# An antibody Fv against the helical face of an ORF6C domain

The binder covered a mostly helical surface of an ORF6C domain-containing protein from Bacillales: one side of a helix, the loop that follows it, and the beginning of the next helix.

Target sequence: MGVEQETLHLGEQRRIQKAIAGKVYELESNPAVHPELFKKLYREIKSRFEVSTYKEVKREDLQEVIRYIEGWAPRKVS

Starting Fv: VH: EVQLQQSGAELVKPGASVKLSCTSSGFTFLFSMMQWVKQRPEEGLEWIGRIIPLLGKTKYDPKFQGKATITVDTSSNTAYLQLNSLTSEDTALYYCTRADPFNPLSGVYWGQGTLVTVSA VL: DIQMTQSPASLSASVGETVTITCRASGNIGYALSWFQQKQGKSPQLLVYSASKLGDGVPSRFSGSGSGTQYSLKINSLQPEDFGTYYCQHFSTHSTTFGGGTKLEIK

Predicted starting complex, target first:
Amino acid sequence: MGVEQETLHLGEQRRIQKAIAGKVYELESNPAVHPELFKKLYREIKSRFEVSTYKEVKREDLQEVIRYIEGWAPRKVS
Amino acid sequence: EVQLQQSGAELVKPGASVKLSCTSSGFTFLFSMMQWVKQRPEEGLEWIGRIIPLLGKTKYDPKFQGKATITVDTSSNTAYLQLNSLTSEDTALYYCTRADPFNPLSGVYWGQGTLVTVSA
Amino acid sequence: DIQMTQSPASLSASVGETVTITCRASGNIGYALSWFQQKQGKSPQLLVYSASKLGDGVPSRFSGSGSGTQYSLKINSLQPEDFGTYYCQHFSTHSTTFGGGTKLEIK
């Protein structure tokens, strides 16, 4: 039983961080919009994967989280 | 409070290269946008370029393509500006700036500036 | 890329006067416009962000307004410490653009 041993390593956390930042910057070049996009994406990750922070995502879910982020679009950004 | 510490003044010969550093404090360096700005004596501010440390992605003003190279060392929270083939036109004060991605308009910080003097 | 046209390039005024500095963007930048003050020998300091919001510790005699492509910085009741150079700035993930600056000098 290794749930604690199956939490993300720093490199895996960095992959999620890169995916989030990459997606937000792909969606929007105006930095004034970035805080709202970051908040929305973080909230949706936490809700979808039932975690308090993306760093708590299980290693077995890493690929699914990355695919979720890469396919993410906000319903309305305004 | 975020602080940016820039390397000391440089006196260099024409044709040489110089590498300036800017070390950032604070927790969010990886997500920030680090930029370099040139100010010649009695002149305005010129944007050189920026790097996003987490992504390693750079952008440059066309005027500085080939002149400037921006890199980062994420383990030391340090951004670098290398200037090549120095001429008298490169004599200037060089600032680094940092924009916090979560407050990018209000969370903007400037270093103290590094004077580069190019003299024969 | 966005170009910023700032005016006037220089301005002479007396303590107690009110002055206005303007910037025009070549394309719609919404509220993504900042104003900086630079005193002789010092780094630029944030005055206004998001077109109209004051930076921390900035006196209320400073105010910003505008959206889209037209922006103004107003300084009411000038004080001796307000003389220096003012810049507008817009930045995006692609580039940062400064206005040409306005030197505010004592008359």

Heavy and light chain residues carry the prefixes H: and L:, target residues carry none, and numbering is sequential along each chain. At the start, CDR-H1 and CDR-H2 lay against R14, Q17, K18 and Y25. CDR-H3 covered P31, A32, P35, F38 and Y42, and CDR-L3 reached Y25, S29 and P31.

All structures and binding outcomes here were estimated by computation, and none has been measured. A script chose the mutations, and each mutant was built on and compared with the template, the best design up to that point.

## CDR-H3 and its neighbours

The first mutant was H:I52V/P101V. H:I52 had packed against Y25, while H:P101 only grazed Y25, H34, P35 and F38. Predicted binding was stronger, and this became the template. H:V52 had no steady contact, but H:V101 packed against Y25 and hydrogen-bonded to it through the backbone. H:M33 also reached Y25 and L:A32 reached P31, while H:L54 left R14 and H:P104 left P35. Replacing proline frees a backbone NH, a plausible source of the gain, although neither mutation was tested alone.

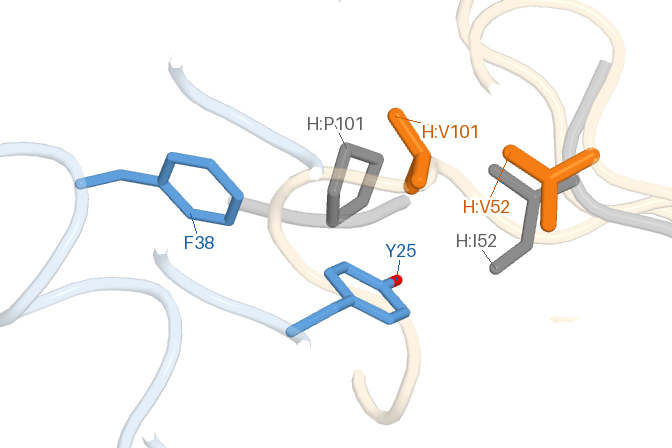
H:I52V/P101V near Y25 and F38, with old side chains in gray, new ones in orange and target residues in blue. Here and below, any dashes link polar atoms that lie close in one sampled model; only those that persist from model to model count as bonds in the text.

H:F102M/N103W replaced the residues resting on F38 and P35, respectively. Predicted binding was far weaker, and the complex could not be modelled with confidence. Either the loss of a rigid ring or the added bulk of tryptophan may have disrupted the loop.

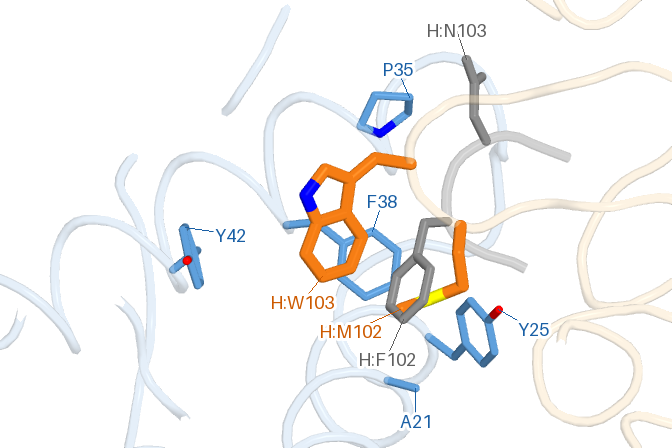
H:F102M/N103W with A21, Y25, P35, F38 and Y42.

H:V101P/L:T93V restored the proline and changed a threonine that packed against Y25 and S29 and shared a backbone hydrogen bond with S29. The pair was predicted to impair binding severely, leaving no reliable placement. Proline cannot donate a backbone hydrogen bond to Y25, but losing the threonine hydroxyl may also have mattered.

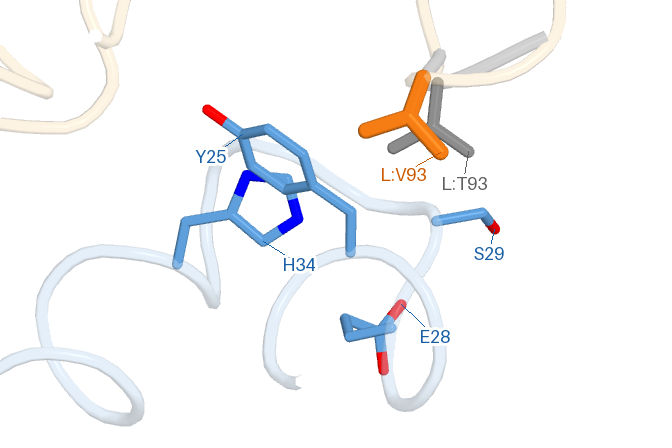
L:T93V with Y25, E28, S29 and H34.

In H:F31N/N103W, the outgoing residues had touched Q17 and P35. Predicted binding was again greatly reduced, with an uncertain binding mode. Suspicion fell on the recurring tryptophan, though it had not been isolated.

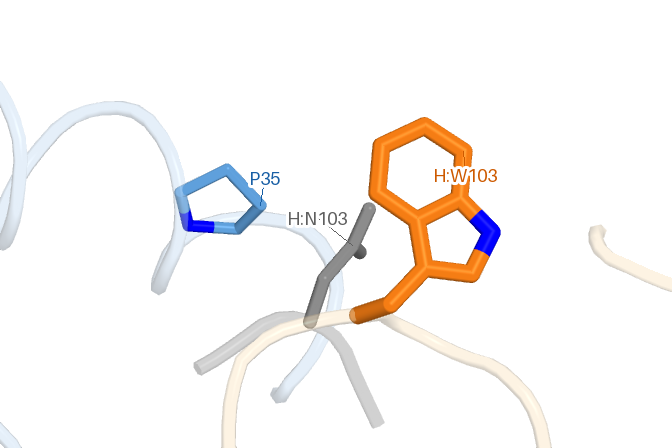
H:N103W beside P35.

H:F102M/P104F altered the contacts with F38 and P31. Predicted binding was much weaker, and no dependable structure emerged. Besides repeating the methionine, this mutant removed a proline that may hold CDR-H3 in shape.

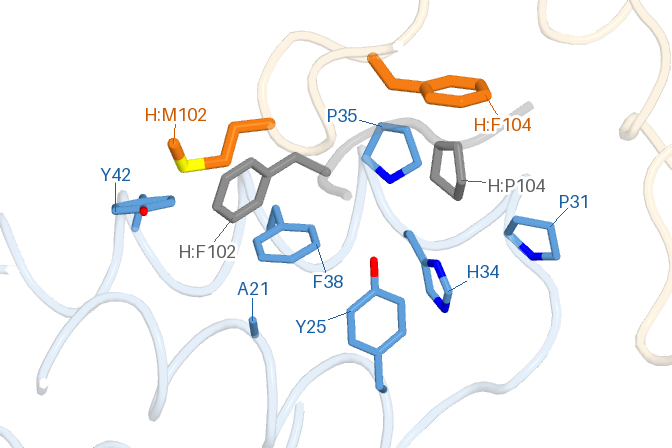
H:F102M/P104F with target residues including P31, P35, F38 and Y42.

## CDR-L1

L:Y31G removed a tyrosine that had no steady target contact. Predicted binding improved, and the mutation was carried forward. The glycine barely brushed A32, but neighbouring L:G30 gained a backbone hydrogen bond to N30. H:F102 also reached A21, while H:L55 left G22. Less bulk or more backbone freedom probably let CDR-L1 settle against the target's loop.

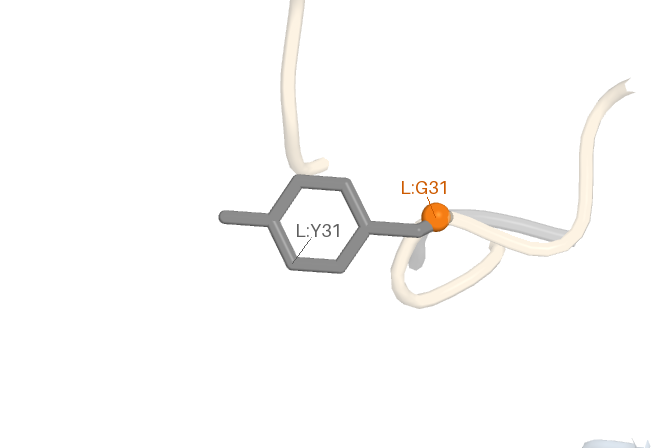
L:Y31G, with no target residue close enough to be drawn.

## The helix from R14 to K18

H:L30I/G56D changed a leucine lying against R14 and a glycine with no lasting contact. With stronger predicted binding, this mutant became the template. H:I30 kept the R14 contact, and H:D56 formed a salt bridge with K18. An acid suits this basic stretch, though its share of the gain could not be separated from the isoleucine's.

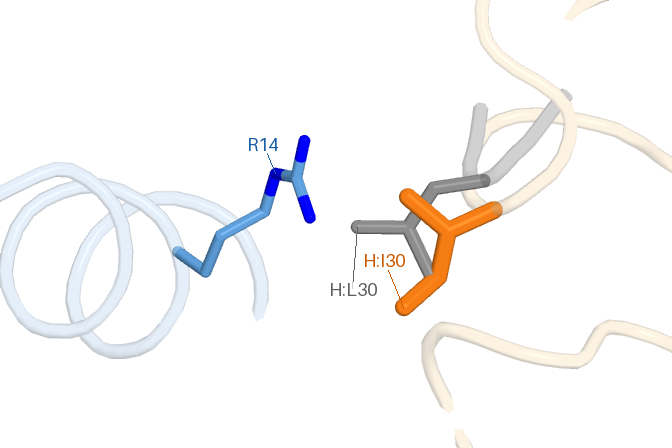
H:L30I beside R14.

H:L54Q put an amide in place of a leucine packed against K18. This single mutation was predicted to impair binding greatly. The glutamine still touched K18 and added a hydrogen bond to the Q17 backbone, while H:F102 lost A21. Leucine probably suits the hydrocarbon part of the lysine side chain, and the new bond may not have repaid the cost of burying a polar group.

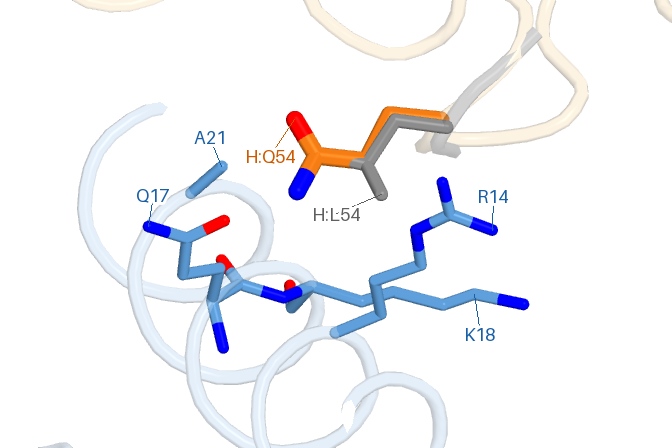
H:L54Q with R14, Q17, K18 and A21.

## Around A21, Y25 and the adjoining loop

H:V101I/F102Y enlarged both the valine on Y25 and the phenylalanine spanning A21 and F38. Predicted binding was essentially unchanged, so the template stayed. H:I101 preserved the Y25 packing and hydrogen bond, and H:Y102 kept F38 but lost A21. H:L55 picked up G22, and H:N103 packed against P35. Keeping a branched aliphatic residue and an aromatic ring apparently sufficed.

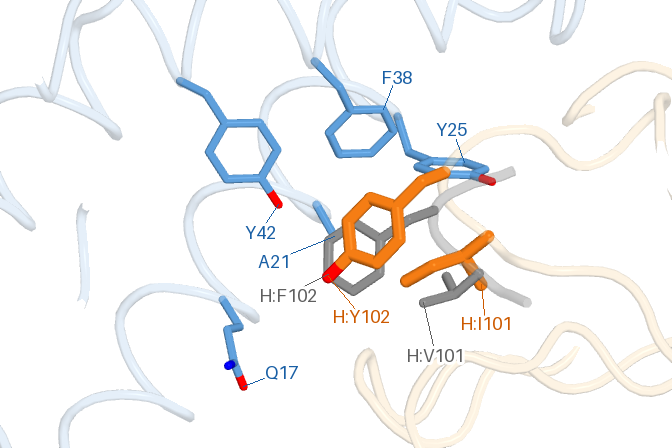
H:V101I/F102Y with Q17, A21, Y25, F38 and Y42.

H:L55I/L:T93A changed the leucine on A21 and Y25 together with the threonine on Y25 and S29. Predicted binding was reduced. H:I55 retained its contacts, and L:A93 kept its packing and backbone bond with S29 but no longer reached Y25. H:F102 lost A21 as H:N103 gained P35. Thinner coverage of Y25 was one possible cause.

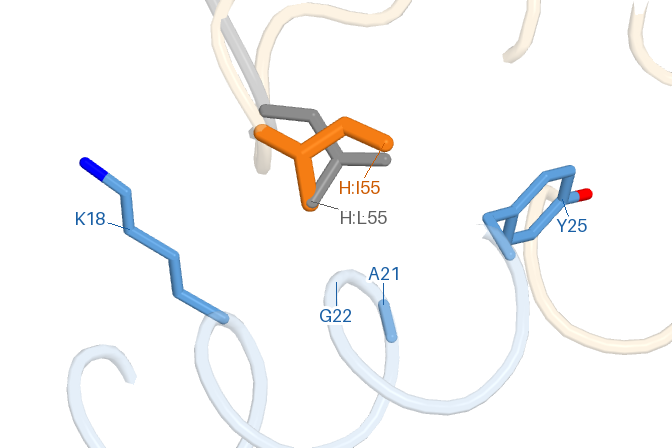
H:L55I with K18, A21, G22 and Y25.

Next came H:V101I/L:G30V, at residues whose backbones bonded to Y25 and N30. Predicted binding was weaker. Both bonds survived, and H:F102 again lost A21 while H:N103 gained P35. Those shifts had also accompanied H:V101I in a neutral mutant, so the contacts did not explain the decline. Valine may have strained a turn suited to glycine.

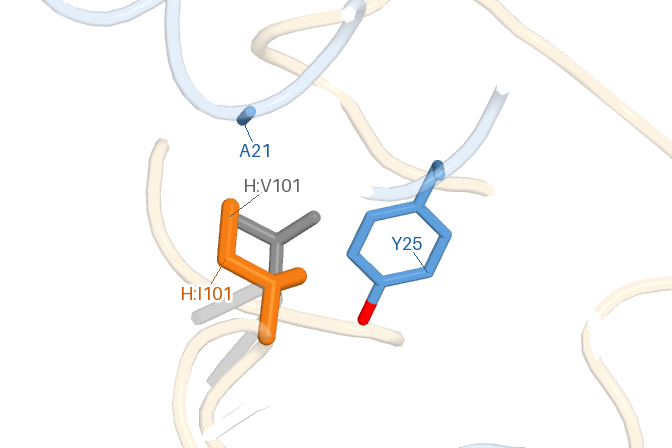
H:V101I with A21 and Y25.

H:L55Y/N103W placed aromatics where leucine had covered A21 and Y25 and asparagine had skimmed P35. Predicted binding was sharply reduced. H:Y55 gave up that packing for G22 and a hydrogen bond to the A21 backbone, H:W103 lay against P35, and H:I30 lost R14. The larger rings may have displaced the heavy chain.

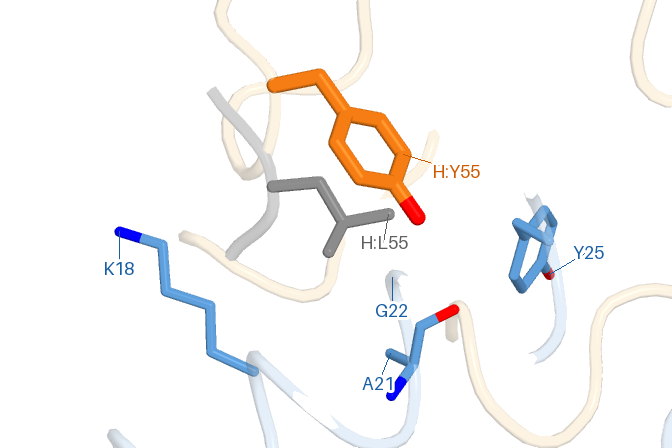
H:L55Y with K18, A21, G22 and Y25.

## The P31 and Q17 sides of the interface

L:A32D introduced a charge where alanine had packed against P31. It was predicted to impair binding. The aspartate touched both N30 and P31 but formed no salt bridge or hydrogen bond, so it probably lost water without compensation.

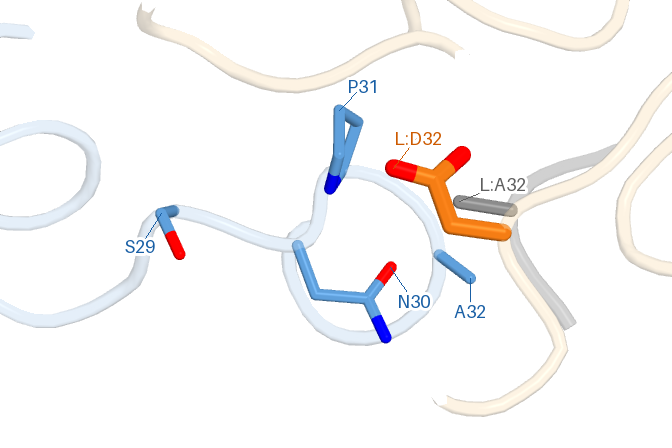
L:A32D with S29, N30, P31 and A32.

H:I30T/L105M exchanged the isoleucine on R14 and the leucine on P31 and A32. Predicted binding held about level, and neither was kept. Both new residues preserved the packing, and H:T30 added a hydrogen bond to R14. These positions seemed to allow some variation.

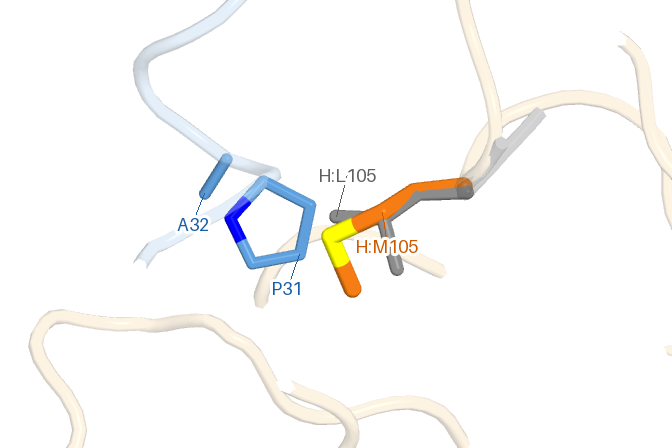
H:L105M with P31 and A32.

L:S50A/S92A removed hydroxyls from serines that only brushed the target, the first at A32 and the second at S29 and P31. The template was retained, as predicted binding hardly changed. L:A50 made no steady contact and L:A92 remained marginal, suggesting that the hydroxyls contributed little.

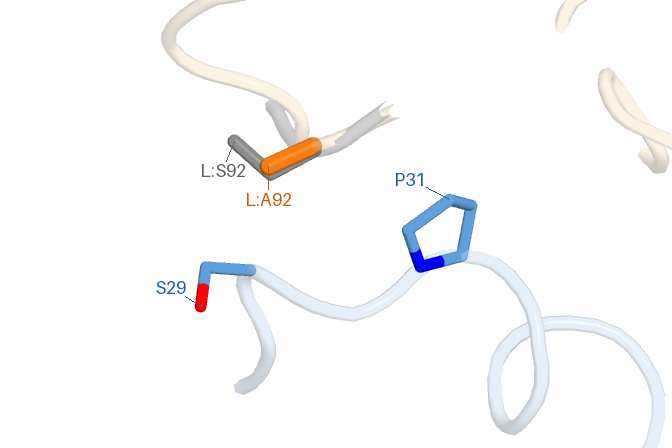
L:S92A with S29 and P31.

H:F31I replaced the ring lying against Q17. Predicted binding stayed about the same, and the mutation was not adopted. The isoleucine only grazed R14 and Q17, and H:L55 lost Y25. The aromatic contact with Q17 therefore appeared dispensable.

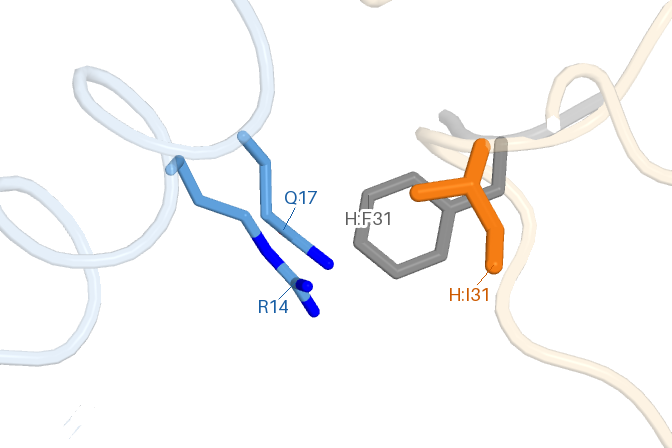
H:F31I with R14 and Q17.

H:F102V/L:A32V shrank the residue on A21 and F38 and enlarged the one on P31. Predicted binding was weaker. H:V102 reached only F38, L:V32 stayed on P31, and H:N103 gained P35, but L:G30 lost its bond to N30. Valine may have been too small at the first site, or large enough at the second to push CDR-L1 away.

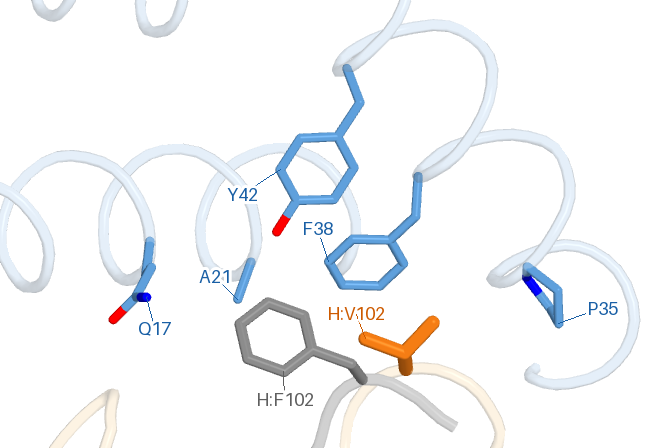
H:F102V with Q17, A21, P35, F38 and Y42.

H:F31E/L:F91M replaced the phenylalanines on Q17 and P31. Predicted binding was improved, and the mutant became the template. H:E31 packed against Q17 and hydrogen-bonded to it, L:M91 kept P31, and H:N103 packed against P35. Glutamate suits an amide partner near basic residues, but the flexible methionine could also have helped.

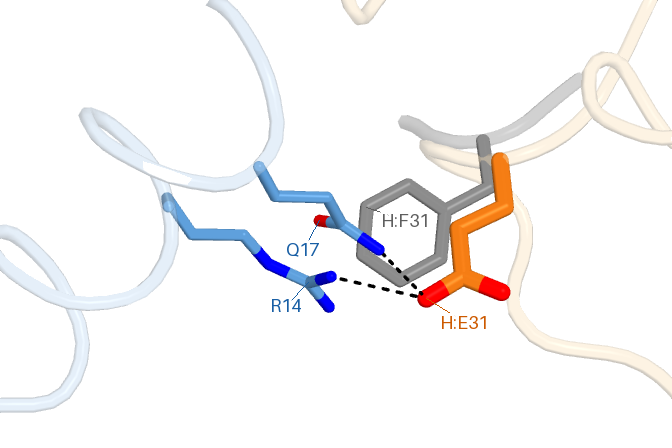
H:F31E with R14 and Q17.

## What the surface favors

That mutant was the best overall, carrying H:L30I/F31E/I52V/G56D/P101V and L:Y31G/F91M. Its interface was modelled with confidence, and its predicted binding was far stronger than at the start.

Final Fv: VH: EVQLQQSGAELVKPGASVKLSCTSSGFTFIESMMQWVKQRPEEGLEWIGRIVPLLDKTKYDPKFQGKATITVDTSSNTAYLQLNSLTSEDTALYYCTRADVFNPLSGVYWGQGTLVTVSA VL: DIQMTQSPASLSASVGETVTITCRASGNIGGALSWFQQKQGKSPQLLVYSASKLGDGVPSRFSGSGSGTQYSLKINSLQPEDFGTYYCQHMSTHSTTFGGGTKLEIK

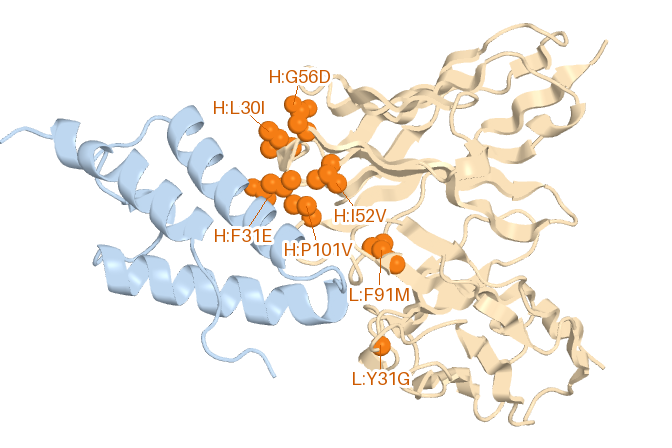
The final complex, with the target in pale blue, the binder in pale orange and side chains that differ from the start as orange spheres.

The predictions favored a hydrophobic centre. Y25 was best covered by H:M33, leucine at H:55, threonine at L:93, and valine or isoleucine at H:101 with its backbone free to hydrogen-bond. F38 suited an aromatic ring at H:102, and K18 suited leucine at H:54. Around P31, they favored nonpolar packing from H:P104, H:L105, L:M91 and a small L:A32.

The target's loop was held by backbone bonds from L:T93 to S29 and L:G30 to N30, with glycine preferred to tyrosine at L:31. Acids at H:31 and H:56 belonged to improved mutants and suit the basic helix, although the K18 salt bridge was not among the final model's contacts.

The clearest changes to avoid were glutamine at H:54 and aspartate at L:32, each predicted to impair binding on its own. Tryptophan at H:103, methionine at H:102 and a return to proline at H:101 appeared only in mutants with far weaker predicted binding, though always alongside another mutation.